# Substitutions in a minibinder against a complement factor H-like protein

The target was complement factor H-like isoform X1 from Colubroidea, possibly only one domain of it: MSSLPRTMNDETQLLFLLSEKCDTSLRIHNGHFASTYQDMYIEGNDITFVCDQGYSPANQQSTSTCTKNGWSPAPSCILTERGCDYIRIENGRMAKPYELYRPFPISEGQSIYFSCNHGFLPTNKEMWQAATCIKSHYVPELKCFKKCDTSLRIHNGHFASTYQDMYIEGNDITFVCDQGYSPANQQSTSTCTKNGWSPAPSCILTANQQAKRRKG

The starting design was a 66-residue minibinder: STPAQEREARIILREMLAPDDDDYEYFSSLLRFHQKHFPEGVREVLEEMAPRLSRRNARNVRRALR

In silico complex, binder last:
Amino acid sequence: MSSLPRTMNDETQLLFLLSEKCDTSLRIHNGHFASTYQDMYIEGNDITFVCDQGYSPANQQSTSTCTKNGWSPAPSCILTERGCDYIRIENGRMAKPYELYRPFPISEGQSIYFSCNHGFLPTNKEMWQAATCIKSHYVPELKCFKKCDTSLRIHNGHFASTYQDMYIEGNDITFVCDQGYSPANQQSTSTCTKNGWSPAPSCILTANQQAKRRKG
Amino acid sequence: STPAQEREARIILREMLAPDDDDYEYFSSLLRFHQKHFPEGVREVLEEMAPRLSRRNARNVRRALR
Repeated sequence: MSSLPRTMNDETQLLFLLSEKCDTSLRIHNGHFASTYQDMYIEGNDITFVCDQGYSPANQQSTSTCTKNGWSPAPSCILTERGCDYIRIENGRMAKPYELYRPFPISEGQSIYFSCNHGFLPTNKEMWQAATCIKSHYVPELKCFKKCDTSLRIHNGHFASTYQDMYIEGNDITFVCDQGYSPANQQSTSTCTKNGWSPAPSCILTANQQAKRRKG
Repeated sequence: STPAQEREARIILREMLAPDDDDYEYFSSLLRFHQKHFPEGVREVLEEMAPRLSRRNARNVRRALR
């Protein structure tokens, strides 16, 4: 028997030794206790368990507390229903635990994190985004959107002052043409698409300037 | 964020801190994301996990807690 901490008084030592102990060798159907770092679990101690692939903790609770009647709630893994499957993310990836261990399906209300490859961003325009499983669908969708280049040179023009640092598919930008030039098609706004800015930002001579050059 | 989202984020954080992993950029970016969007209990999880972390991850945690 290992010695108790020297600072414990005799009454506390006795209560510790008399406390009900919980069995860490208990078999969990379709699961197992997580790494146990304590030699002994007594009343009030918590333990975490992990469910096998395709199973989820009952009541969405993966922690149990030791009580006089054993672990409460009892560690239990049930077949995951109405969950969300692993989906390969085009131009992106899930966080390592999900890519490495593939603990799918995940349960309704659970979330995963994902990120996008260089040149792409999720909708929040950050390096990572969380998506939650709702009614068997990820919200937001696990999609990576191409960034559009705001450093693109516009002949006889430039992009207007931008209030956004990043532009992805669906975002609009405005450009300004140099004096004597006007936006092609009388449209000074372009939309970011997977193929770049559309319509391509373009500045052409204004009608009066065209007429002057033809006569000159 | 909801209390349920905060609880889930802490579970994910524990899972990501367990492996001995040399990918400092992955670790630090994800930790910063957690602190920004799901801050409830992050310090408590980091302190709980500290004895089990590799030397590299322990340094990353110290930087994040600064």

The site comprised a short target helix (K96 to Y98), strand residues including S111 and Y113, and a loop carrying E126, M127 and W128. Binder helix 1 lay against the target's helix and strand, while helix 2 ran from target K96 to the loop. Below, residues belong to the binder unless marked as the target's.

All structures and outcomes came from computation, and no affinity was measured. Each round modified the best design so far, called the incumbent, and was compared with it.

## Round 1: S29->E and R52->K

S29->E with R52->K was predicted to impair binding. S29 in helix 2 had touched target M127 and hydrogen-bonded to target W128, while R52 in helix 3 had rested on target Y37. Glutamate may fit poorly beside that loop, but the variant could not be placed reliably, and neither substitution was tested alone.

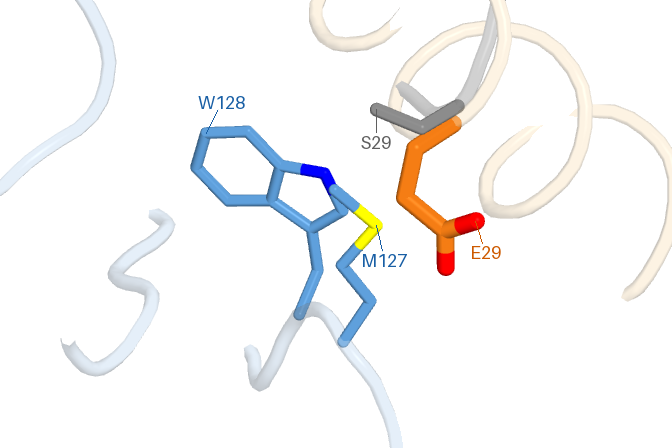
S29->E beside target M127 and W128, overlaid on the earlier pose, with the old side chain gray, the new one orange and target residues blue. In every panel, a dashed line is a polar contact in that particular model; the text goes by what most predictions agree on, which may be fewer bonds.

## Round 2: Y26->F and R52->S

The predicted effect of Y26->F with R52->S was negative. Y26 in helix 2 had lain against target K96 and W128 and hydrogen-bonded to that lysine's backbone. Phenylalanine lacks the hydroxyl, and serine may not reach target Y37. Without a dependable model, either could have been responsible.

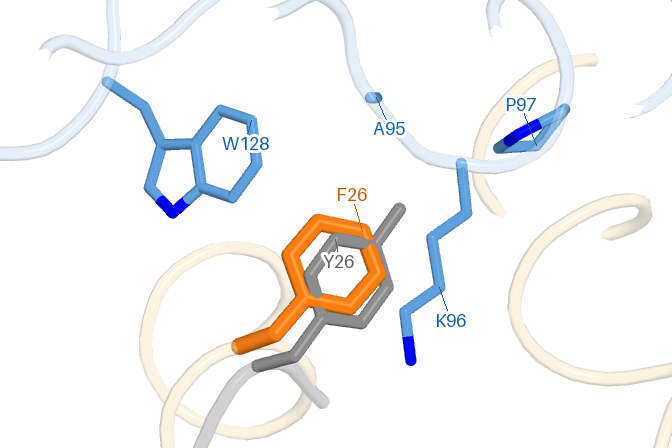
Y26->F on the earlier pose, near target K96, P97 and W128.

## Round 3: E8->H

E8->H in helix 1 was predicted to be neutral and was not kept. Glutamate had touched target Q110, whereas histidine hydrogen-bonded to target Y98 and the backbone of target S111. The binder shifted, losing the D21 salt bridge to target K96 and the H37 hydrogen bond to target E126, so gains and losses may have cancelled.

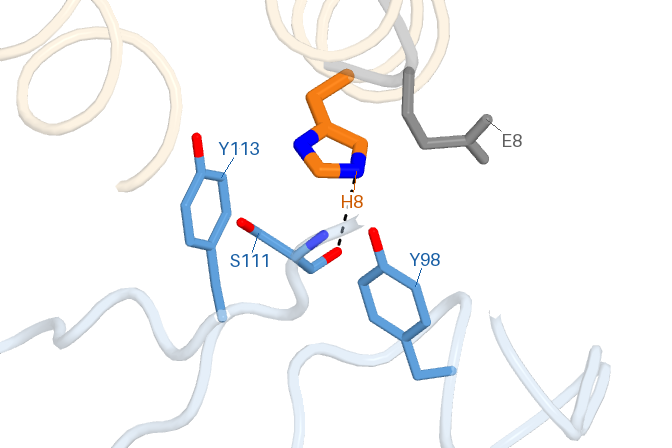
E8->H in the new pose, with target Y98, S111 and Y113.

## Round 4: Y26->N and K36->I

Y26->N with K36->I gave a predicted loss, and no reliable complex emerged. Asparagine removed the ring that had met target K96 and W128. Further along helix 2, isoleucine removed the charge that had paired with target E126.

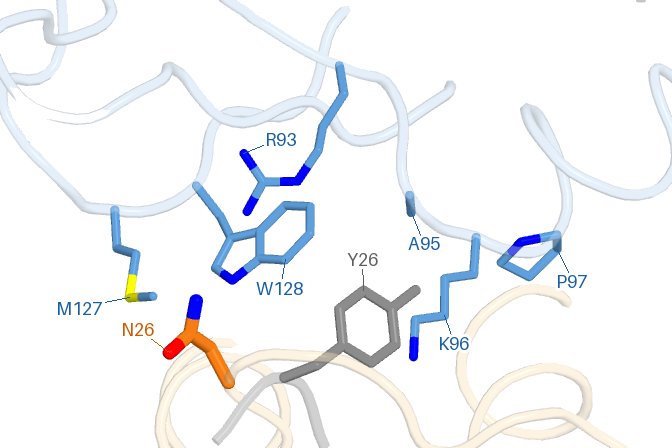
Y26->N on the earlier pose, near target A95, K96 and W128.

## Round 5: Y26->N and F33->P

Pairing Y26->N with F33->P was predicted to be deleterious. F33 had nestled against target Y113, W128 and Q129. Helix 2 thus lost both aromatic contacts and gained a proline, which tends to break helices. The variant's placement was uncertain.

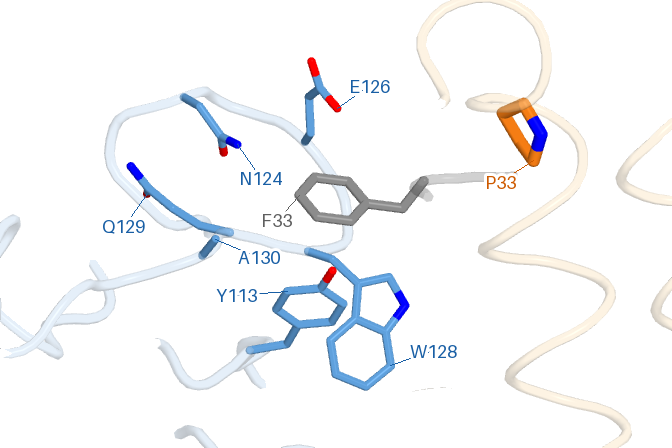
F33->P on the earlier pose, near target Y113, W128 and Q129.

## Round 6: A4->F and I12->V

A4->F with I12->V, both in helix 1, was predicted to improve binding, and this variant became the incumbent. I12 had contacted target S111 and Y113. As the binder shifted, the smaller valine met target A95, P97 and Y98, a patch plausibly suited to a compact nonpolar group. Position 4 made no consistent contact before or after, although its contribution could not be excluded.

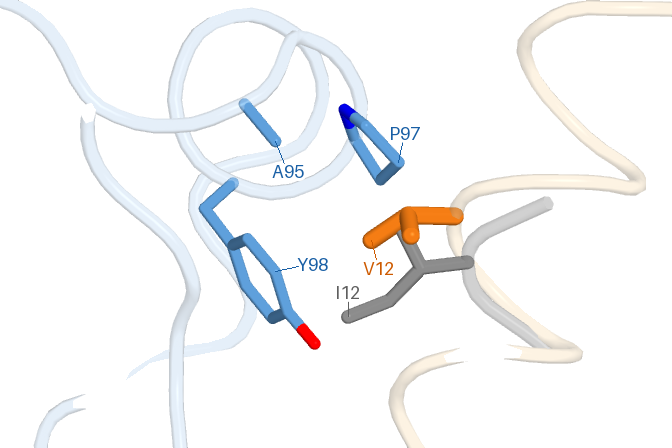
I12->V in the new pose, with target A95, P97 and Y98.

## Round 7: E8->R and A9->E

E8->R with A9->E produced a large predicted loss and no trustworthy pose. E8 had rested on target S111, and its helix neighbour A9 had grazed target Y113. Both replacements were larger and altered the charge, which this closely fitted stretch may not tolerate.

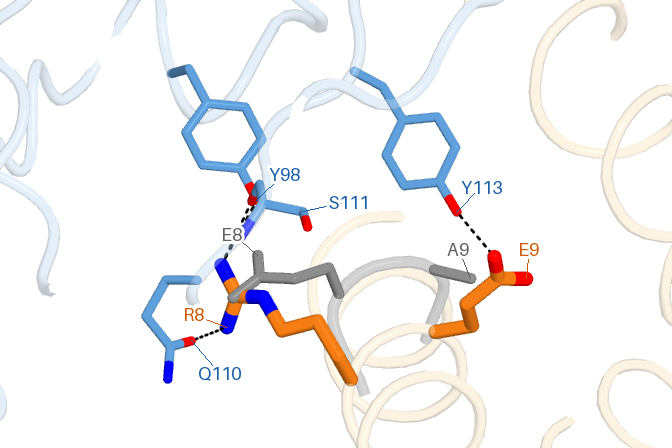
E8->R and A9->E near target Y98, Q110, S111 and Y113.

## Round 8: E8->H

On this incumbent, E8->H was predicted to impair binding severely. Glutamate had contacted target S111, but the histidine variant could not be positioned with confidence. The same substitution had been neutral in round 3, so its effect apparently depended on the residues at positions 4 and 12.

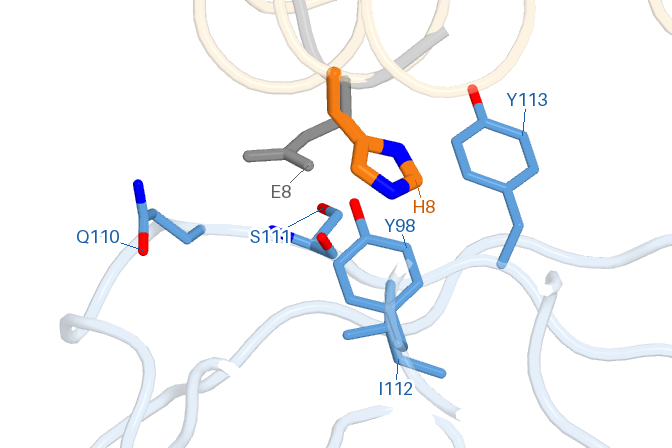
E8->H on the earlier pose, near target Y98, S111 and Y113.

## Round 9: A9->Y

The predicted effect of A9->Y was strongly negative. Alanine had only brushed target Y113, and the gap may have been too narrow for a ring. No dependable structure was available to confirm a clash.

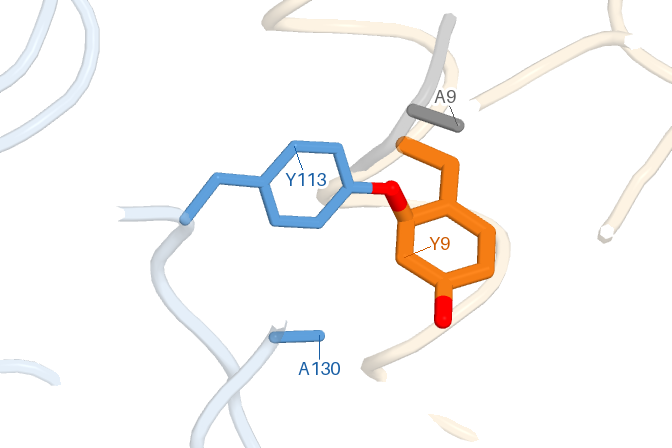
A9->Y beside target Y113 and A130.

## Round 10: H34->L

H34->L in helix 2 gave a large predicted gain and was carried forward. Histidine had leaned on target Y113, which leucine scarcely reached. The binder moved, bringing Q5 onto target A130, E8 onto target Y98 and R14 into a salt bridge with target D46, while V12 left target A95. The benefit probably arose from this reseating of helix 1 more than from leucine's own contact.

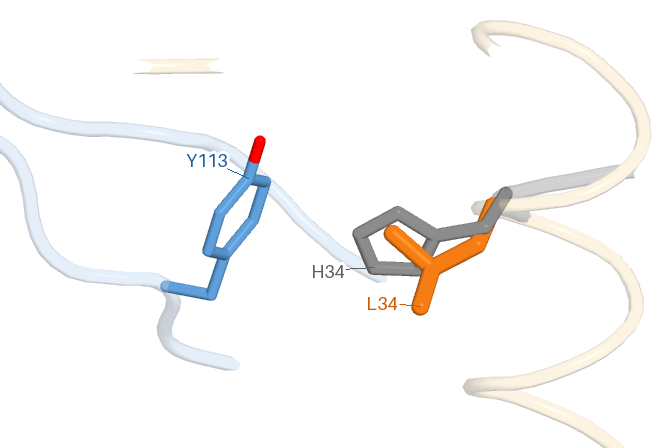
H34->L in the new pose, beside target Y113.

## Round 11: F4->S and E15->Q

F4->S with E15->Q was predicted to be beneficial, and both entered the incumbent. F4 had by then settled against target Q60, G109 and Q110. Serine instead hydrogen-bonded to target S111 and the backbone of target G109. Further along helix 1, Q15 kept glutamate's contact with target P97 and added hydrogen bonds to target T48 and T63, perhaps because an amide can both donate and accept. Either substitution could have supplied the gain.

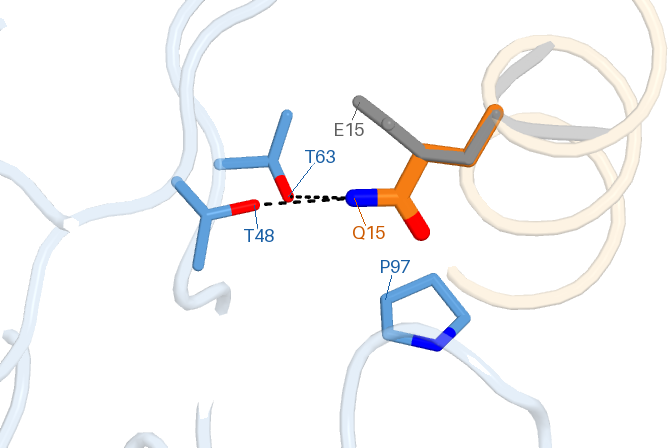
E15->Q in the new pose, with target T48, T63 and P97.

## Round 12: E8->N and R14->P

E8->N with R14->P was predicted to be strongly deleterious. The shorter N8 hydrogen-bonded to target S111 but gave up target Y98 and Y113. Proline lost arginine's bonds to target D46 and the backbone of target G44, and may have distorted helix 1. The binder shifted, and S4, Q5 and R7 also lost contacts.

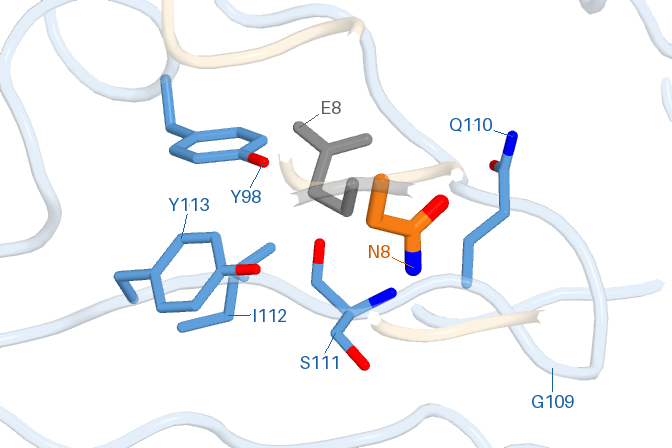
E8->N near target Y98, Q110, S111 and Y113.

## Round 13: R14->L and F33->H

A large predicted loss followed R14->L with F33->H. Leucine could not replace the salt bridge to target D46 and found no stable partner. The more polar H33 retained target Y113 and W128 but not target E126. In the altered pose, S4 and Q5 lost hydrogen bonds.

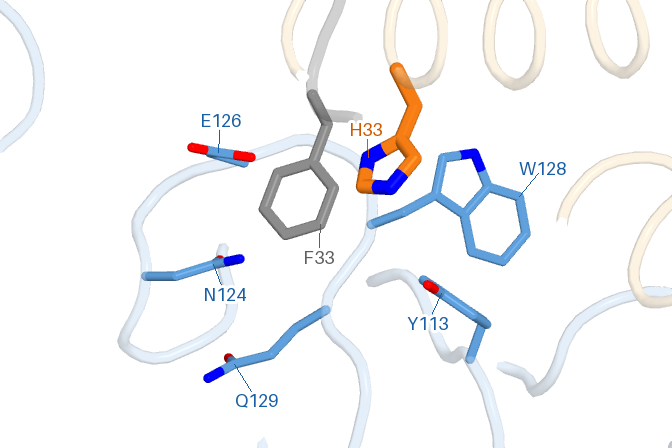
F33->H near target Y113, E126 and W128.

## Round 14: I11->L and Y26->F

I11->L with Y26->F was predicted to impair binding greatly. In helix 1, I11 had fitted against target Q61 and T63, which leucine only skimmed. F26 stayed against target K96 and W128 but lacked the backbone hydrogen bond. Q15 also lost its hydrogen bonds and D23 its salt bridge to target K96, suggesting that even conservative changes can unsettle their neighbours.

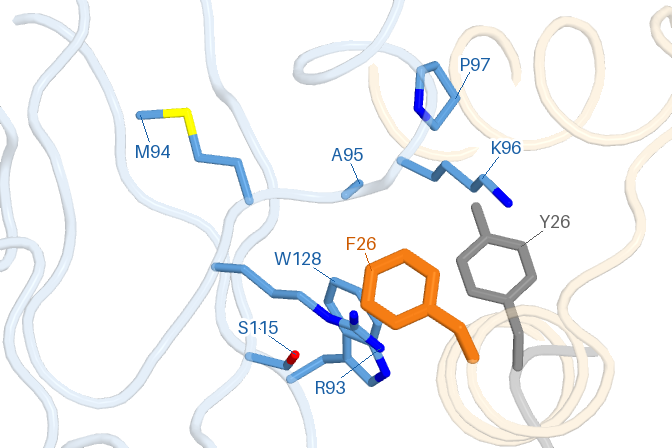
Y26->F near target R93, A95, K96 and W128.

## Round 15: S29->D and L30->F

The predicted effect of S29->D with L30->F, both in helix 2, was negative. Aspartate lost serine's hydrogen bond to target W128 and hardly met target M127. F30 kept leucine's contact with target W128 and added target Y113, while Q15 lost its bond to target T63. The extra packing apparently did not compensate.

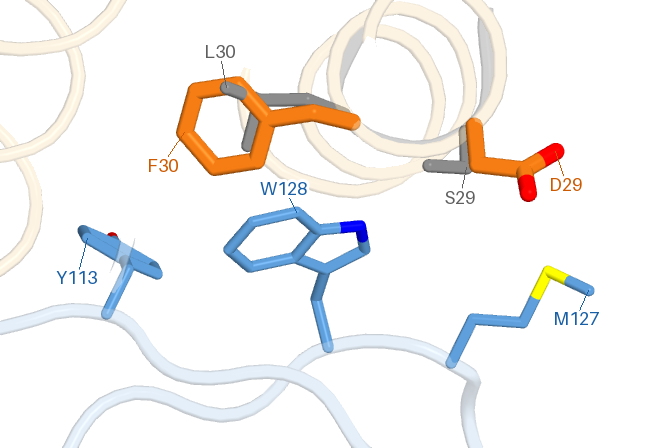
S29->D and L30->F beside target Y113, M127 and W128.

## The final design: A4->S, I12->V, E15->Q and H34->L

The round 11 variant ranked best overall, with a confidently modelled interface and a large predicted gain over the start: STPSQEREARIVLRQMLAPDDDDYEYFSSLLRFLQKHFPEGVREVLEEMAPRLSRRNARNVRRALR

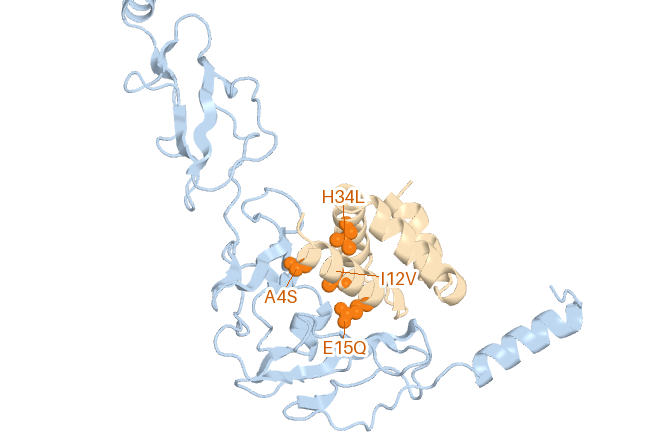
The final complex, with the target pale blue, the binder pale orange and side chains differing from the start as orange spheres.

## What this target wants from a binder

Along helix 1, the predictions favored polar partners for the target's strands: S4 at target G109 and S111, Q15 at target T48 and T63, and a positive R14 at target D46. Between them, E8 hydrogen-bonded to target Y98, a small A9 faced target Y113, and branched nonpolar I11 and V12 supplied packing.

Along helix 2, they favored aromatic Y26 and F33 around target W128, with hydroxyls at Y26 and S29. Leucine was preferred to histidine at position 34, probably for the pose it allowed. Acidic D21 and D23 complemented target K96, and K36 and H37 engaged target E126.

The predictions argued against bulk at position 9 and against replacing E8. Variants with helical prolines, an acidic residue at position 29, or no Y26 or R14 also ranked lower, although those changes were only tested alongside others.